Designing a minibinder against an Actinomycetes short subunit dehydrogenase

Target dehydrogenase sequence: MTGANRGLGRHFARRLLERNFWGTLAVVRAFAPVLSANGGGAILNVLSAQSWHAYPGTNGYHASKAAHWALTKGVRLELAEQGTLVTGLHLGAVDTDFSAGYDGPKSDPGVTVRAGLDGIEAGEVEVIADAWRAHVKQALAGHPTRLSDEIRAGFV

Starting binder sequence (71 residues): MAFTAEEAEAIFARLRADGVLPPDGPDGITTSDEVVAFRFSLDPDRTVPFAVRQRGDRFIVIIFDEDARLN

Modelled complex:
């Protein structure tokens, strides 16, 4: 019944979709009117290279992040009229803050996404945090198996 | 400023009713013209980790993915 493998279980996959798609939508819908009344604001959705590709054993996570990315694109269009910027930040395994003068993610959640915040100040709608994410994004336009050898070799 | 304590409480009440926030919620919510920062304990079903950051008269909703490091 339950999946012992966290990446393969049906209950794990359902939980990820509830969080990464439906929960995200609920948060966006709750804040959108307040952001509008303030003359517009910004939403930063933290995403993954797995919005665009899967690794073996990660189908549930990949599907949830693909849905999260699709939602990001959709709400970007819907909120543009009110003046709210919606920025997607594609991170890899970023465990530490990089700014001088602050602790890690344990003490201030806003500080762990500095590249995304800088992108918002620059008016960017998409921030790709490293070269691997950029490589994966470019590969979307190519053959569906273009990254297969690199993914099997463990590139992240 | 645009993000008041009354607005924050109304938003969080709605998110709790939708199951997005846990019933016993985050640490306290502090609102001001400067910074609003808070953290949520995750509920595995529908709780979404997010934070609100204010810079000047604009605020930013940040929606995290704490599971990204697990996969």
């Amino acid at each position: 019944m339950t999946g012992a493998n966290r990446g393969l279980g049906r209950h794990f996959a359902r939980r990820l979709l509830e969080r990464n798609f439906w929960g995200t939508l609920a948060v966006v819908r709750a804040f959108a009117p307040v952001l509008s009344a303030n003359g517009g604001g910004a939403i930063l959705n933290v995403l993954s290279a797995q919005s665009w590709h899967a690794y073996p054993g990660t189908n549930g996570y990949h599907a949830s992040k693909a849905a999260h990315w699709a939602l990001t694109k959709g709400v970007r269009l819907e909120l543009a009229e009110q003046g709210t910027l919606v920025t997607g930040l594609h991170l890899g395994a970023v465990d530490t803050d990089f700014s001088a003068g602050y602790d890690g993610p344990k003490s201030d959640p806003g500080v762990t996404v500095r590249a995304g915040l800088d992108g918002i100040e620059a008016g960017e709608v998409e921030v790709i945090a490293d070269a691997w994410r950029a490589h994966v994004k470019q590969a979307l336009a190519g053959h569906p198996t273009r990254l297969s050898d690199e993914i099997r070799a463990g590139f992240v | 400023m645009a993000f008041t304590a009354e607005e924050a409480e109304a938003i969080f009440a709605r998110l709790r009713a939708d199951g997005v926030l846990p019933p016993d919620g985050p640490d306290g919510i502090t609102t001001s013209d400067e910074v609003v920062a808070f953290r949520f304990s995750l509920d595995p079903d529908r709780t979404v980790p997010f934070a609100v950051r204010q810079r000047g008269d604009r605020f930013i909703v940040i929606i995290f993915d704490e599971d990204a490091r697990l996969n």

The site centred on target strand A42–V46, which paired with the binder's third strand through backbone hydrogen bonds. Target V27, F31, V34 and L35 formed a hydrophobic helix face on one side, and target V113, L117 and I120 lay on the other. All structures and binding effects here were computed, not measured. Residues belong to the binder unless marked as the target's.

1. Tried R55L and I63Q; predicted binding rose. On the second strand, position 55 traded a salt bridge with target E121 for packing against it. On the third, Q63 kept isoleucine's contacts and added hydrogen bonds to target N45 and the target T24 backbone, suggesting that an amide suited this partly polar spot. This became the working design.

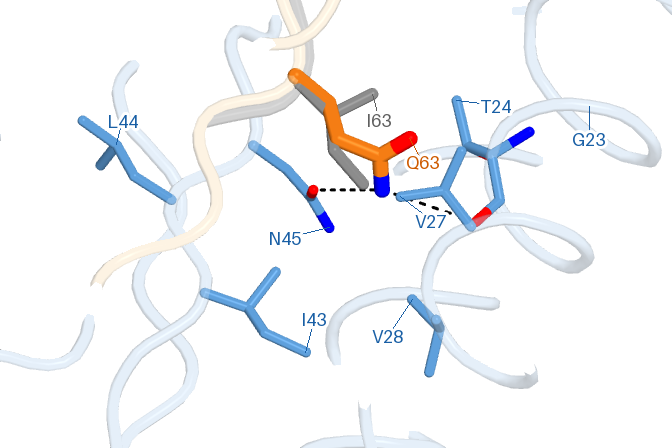
I63Q beside target T24, V27 and N45, with the old side chain gray, the new one orange and target residues blue. Here and below, any dashes link polar atoms that lie close in one sampled model; the text goes by what most predictions agree on, which may be fewer bonds.

2. I11Y, F40M and F59I appeared to compromise predicted binding severely. In the first helix, Y11 kept target V34 but lost target A30 and F31, perhaps being too bulky and polar for that face. M40 reached target A26 and V27, and I59 reached target L35, but the binder shifted and F3 lost its contacts. The edits were dropped.

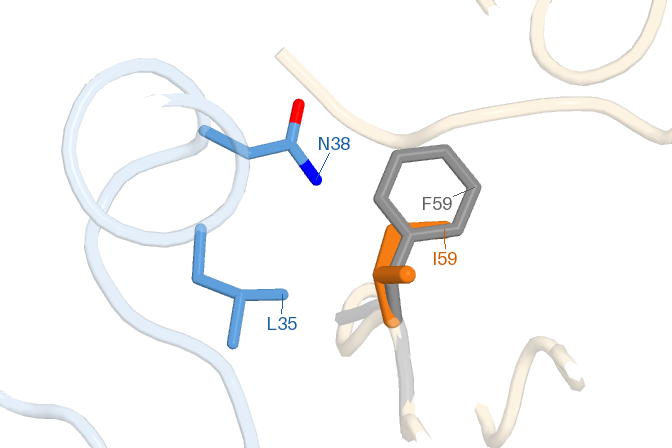
F59I beside target L35 and N38.

3. Put simply, V35Y, D45E, F50I and R58K made the modelled binder stick more tightly. In a shifted pose, loop residue Y35 reached target P105 and V113, where valine had made no steady contact, a plausible source of the gain. I50 still lay against target V27 and F31. E45 lost a salt bridge to target R15, and K58 only grazed target G41. All four edits were kept.

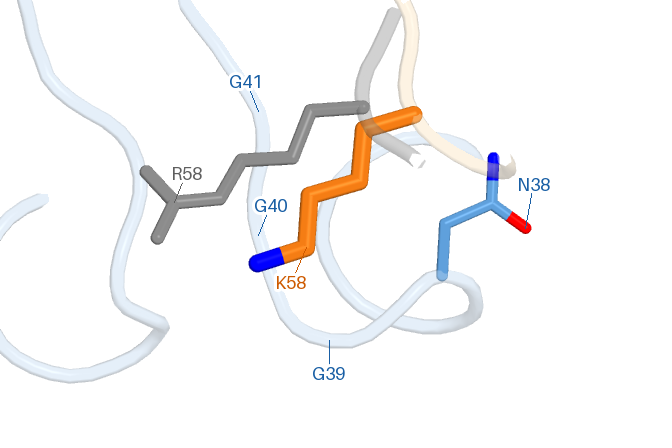
R58K beside target N38, G39, G40 and G41.

4. Model output for K58R, F59L and I60V, all on the third strand: improved binding. The restored arginine hydrogen-bonded to the backbone of target G40, G41 and G83, probably because its branched head offered more donors than lysine's. Position 59 moved from target V34 to L35, while V60 kept target A42 and L117 but lost target I120. This became the working design.

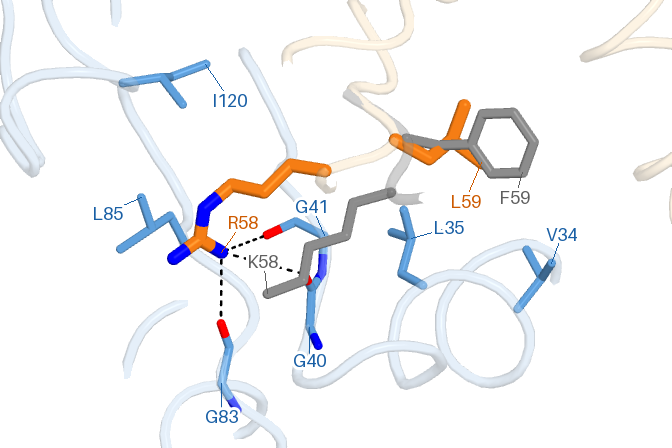
K58R and F59L among target L35, G40, G41, G83 and L85.

5. After F40K, Q63T and N71Q, predicted binding was much weaker. On the first strand, F40 had covered target V27, A30 and F31, a nonpolar patch that the charged lysine left. The shorter T63 still hydrogen-bonded to target N45 but no longer packed against target T24 and V27. Although Q71 reached target Y61, the edits were discarded.

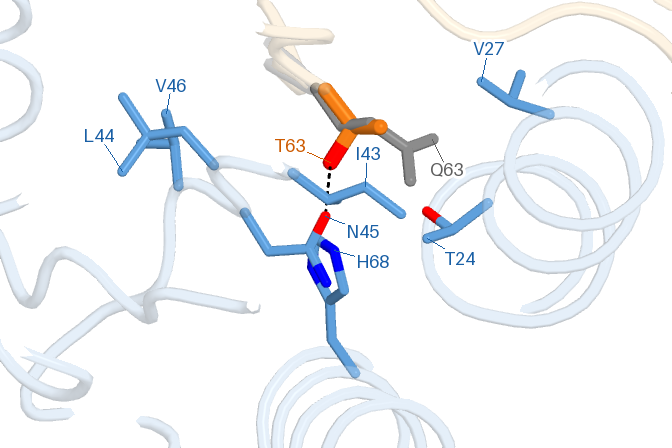
Q63T beside target T24, V27 and N45.

6. Status of L59A and L70R: predicted affinity fell far below the working design's. A59 preserved the strand pairing but seemed too short to reach target L35. In the tail, R70 merely brushed target A93 and D95. The binder moved, V20 left target F31 and V34, and neither edit was kept.

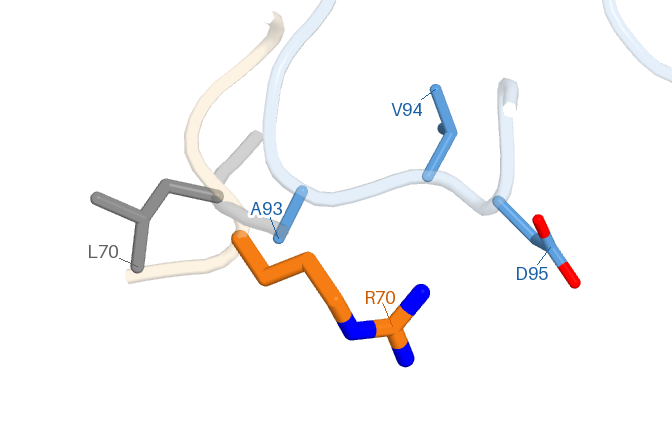
L70R near target A93, V94 and D95, with the old binder laid onto the new pose.

7. Tried R14S and Y35W; binding dropped, per the model. Serine lost the hydrogen bond from helix residue R14 to the target V34 backbone. The larger W35 left target V113, hydrogen-bonded to target D108 and lay against target P109, G110 and L117. It may have pulled the binder off the opposite helix, where L15 and D18 lost target V34. The working design stood.

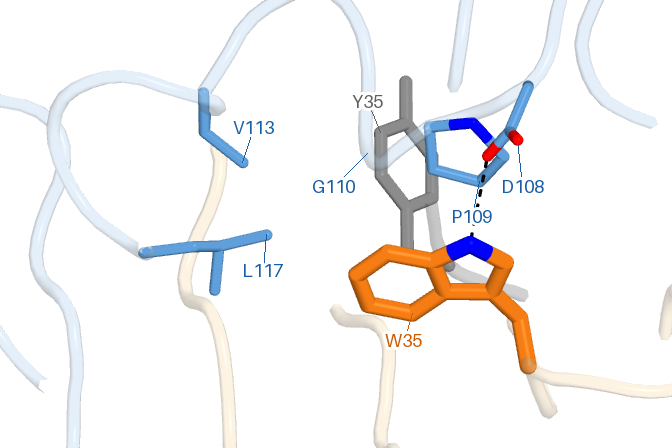
Y35W among target D108, P109, G110, V113 and L117.

8. E34D, L55Q, Q63R and E66P appeared to compromise modelled binding badly. D34 lost a salt bridge to target R114 and sat near the like-charged target D108. The polar Q55 gave up target I120 and E121, and P66 scarcely met target R19. R63 found new hydrogen bonds but approached target K65, a likely repulsion. The edits were set aside.

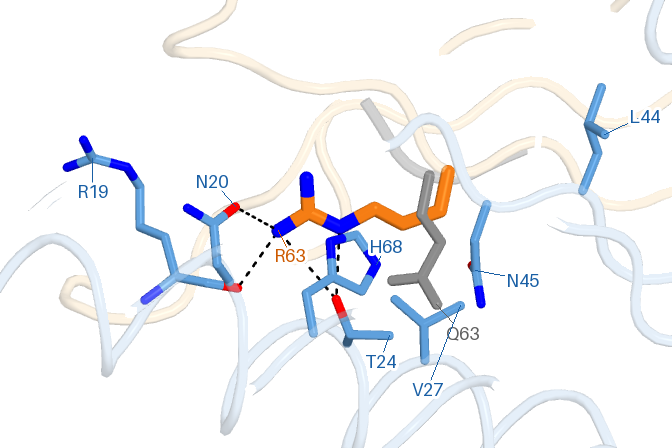
Q63R among target R19, N20, T24 and H68.

9. With D27E, F40W, E66D and R69L, the binder was predicted to stick about as before. W40 kept phenylalanine's patch and added target A26, suggesting room for a larger ring. Position 27 stayed off the interface, D66 loosened from target R19, and L69 lost target Y102. Gains and losses may have cancelled, and the working design was unchanged.

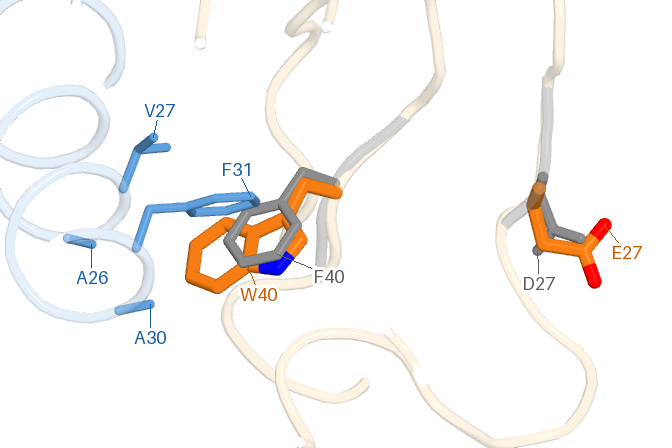
F40W and D27E, with target A26, V27, A30 and F31.

10. Model output for D18E, E34R, I50V and L70E: greatly impaired binding. E18 lost target V34, and the smaller V50 lost target F31. R34 switched salt-bridge partners from target R114 to D108, while E70 gained hydrogen bonds and a salt bridge to target R133. These polar contacts apparently could not replace the lost packing, and the edits were dropped.

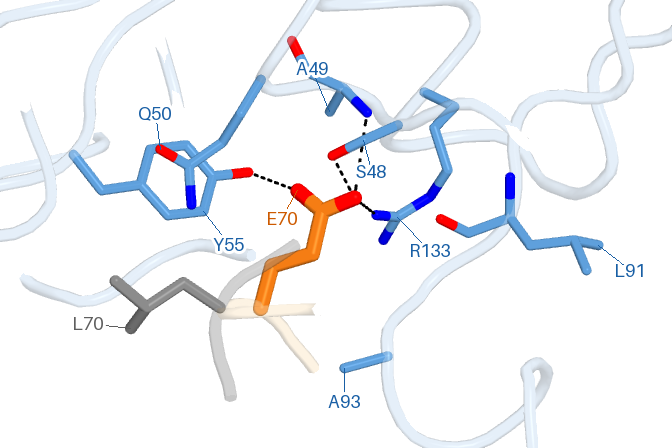
L70E among target S48, A49, Y55 and R133.

11. After R58L, L59F and N71H, computed binding was far weaker. L58 still touched target G41, but its side chain could not make arginine's hydrogen bonds to the target backbone. That seemed the likeliest cost, since F59 retained target L35 and position 71 remained marginal. None was carried forward.

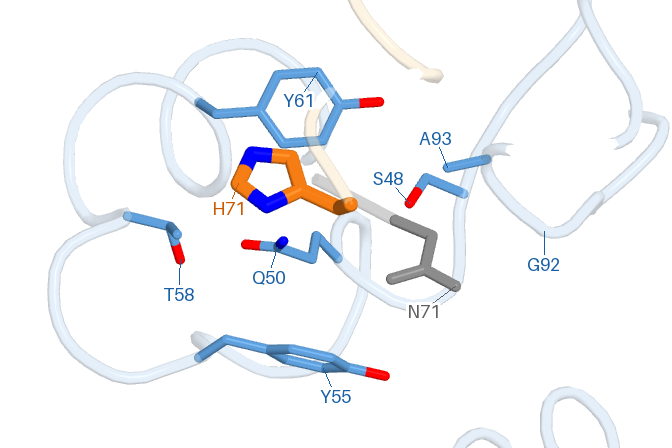
N71H near target Q50, T58 and A93.

12. Status of Y35F, R46K, F64L and E66D: predicted affinity diminished sharply. Just past the third strand, L64 only skimmed target V46 and V113, where the phenyl ring had packed, and lost a backbone hydrogen bond to target R19. F35 also left target V113. Salt bridges from K46 to target E18 and D66 to target R19 apparently did not compensate, so the working design stood.

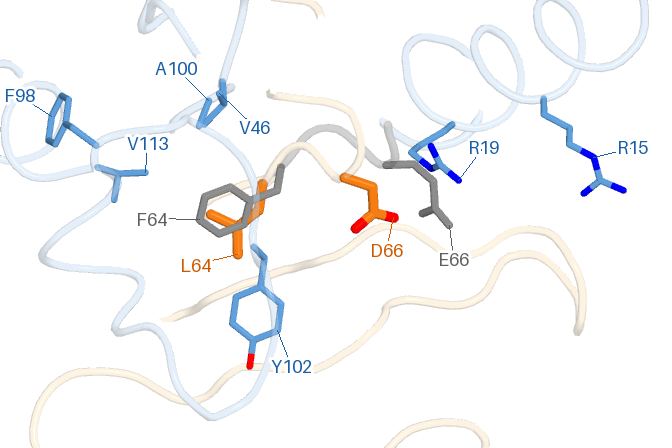
F64L and E66D beside target R19, V46 and V113.

13. Tried E34D, P49A, L55K and D67Y; binding fell steeply, per the model. D34 kept the salt bridge to target R114, but A49 lost target R19. K55 left target L117, I120 and E121, a largely nonpolar patch that probably suited leucine better. Position 67 moved from target F12 to Y61 as the pose changed. The edits were discarded.

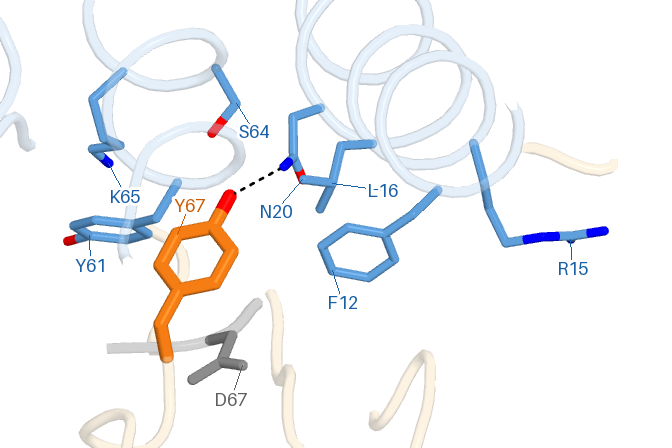
D67Y among target F12, Y61 and K65.

14. E34R, E66D, D67A and N71D appeared to weaken predicted binding greatly. R34 paired with target D108 but placed a positive charge near target R114, glutamate's former partner, which probably hurt. In the tail, A67 lost target F12, D66 stayed on target R19, and D71 made little contact. None was kept.

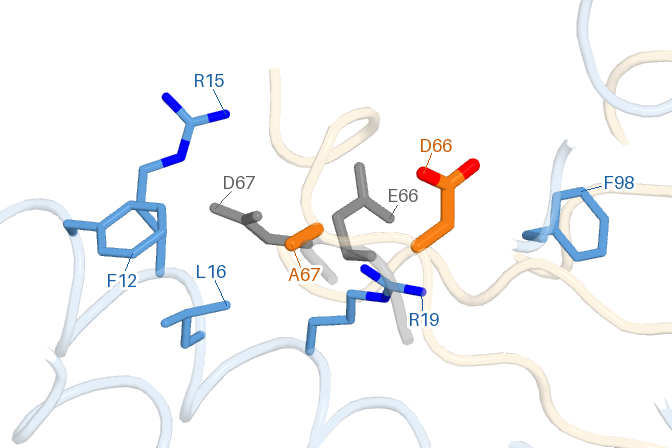
E66D and D67A beside target F12, L16 and R19.

15. Put simply, L15F, E34I and I62F made the modelled binder stick far less tightly. F15 lost leucine's hold on target F31 and V34, and the uncharged I34 lost target G110 and R114. F62 added target L117, but the larger rings may have displaced the binder, since D18 and V20 also came away. The working design remained.

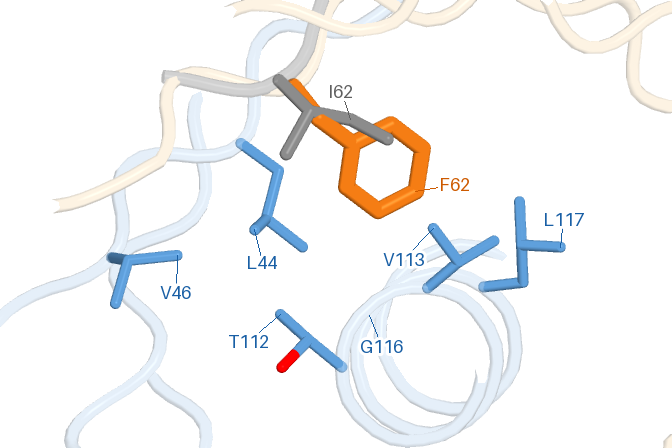
I62F among target L44, V113 and L117.

16. Model output for V20Y, L55I, V61I and D67A: strongly impaired binding. Loop residue Y20 lost target F31 and V34, suggesting that tyrosine did not fit where valine had. I55 lost target I120 and A67 lost target F12, whereas I61 matched valine's contacts. The edits were dropped.

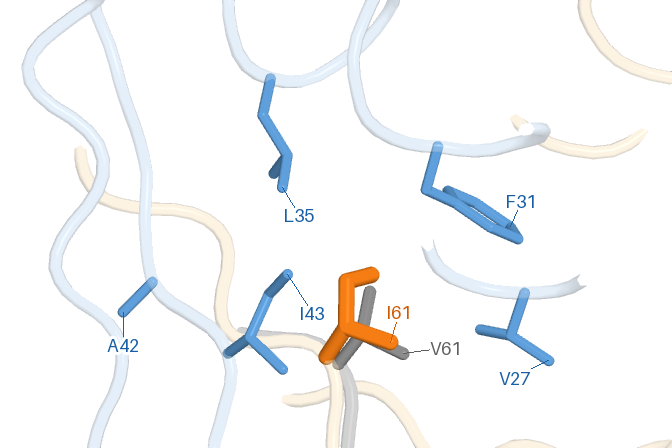
V61I beside target F31, L35 and A42.

Design 4 was the best overall and was predicted to bind far better than the start. It carried V35Y, D45E, F50I, R55L, F59L, I60V and I63Q, with R58 restored.

Final binder sequence: MAFTAEEAEAIFARLRADGVLPPDGPDGITTSDEYVAFRFSLDPERTVPIAVRQLGDRLVVIQFDEDARLN

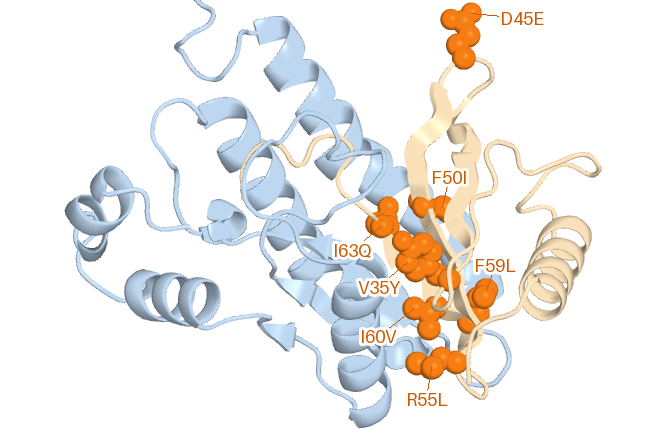
The final complex, with the target pale blue, the binder pale orange and side chains that differ from the start as orange spheres.

Because edits always came in groups, preferences at single positions remained inferences. The predictions favored a third strand paired with target A42–V46, with aliphatic side chains at 59–62, arginine at 58 to hydrogen-bond to the target backbone, and glutamine at 63 to combine packing with a hydrogen bond.

Against the target V27–L35 helix face, they favored aliphatic L15, V20 and I50, with an aromatic ring at 40. On the other side, they favored Y35 and F64 on target V113, L55 on target L117 and I120, and E34 opposite target R114. They disfavored charges on the hydrophobic patches, like charges near target K65, D108 or R114, smaller side chains at 59 or 64, and bulky rings at 11, 15 or 20. New tail contacts did not rescue designs that had lost packing on the target's helices.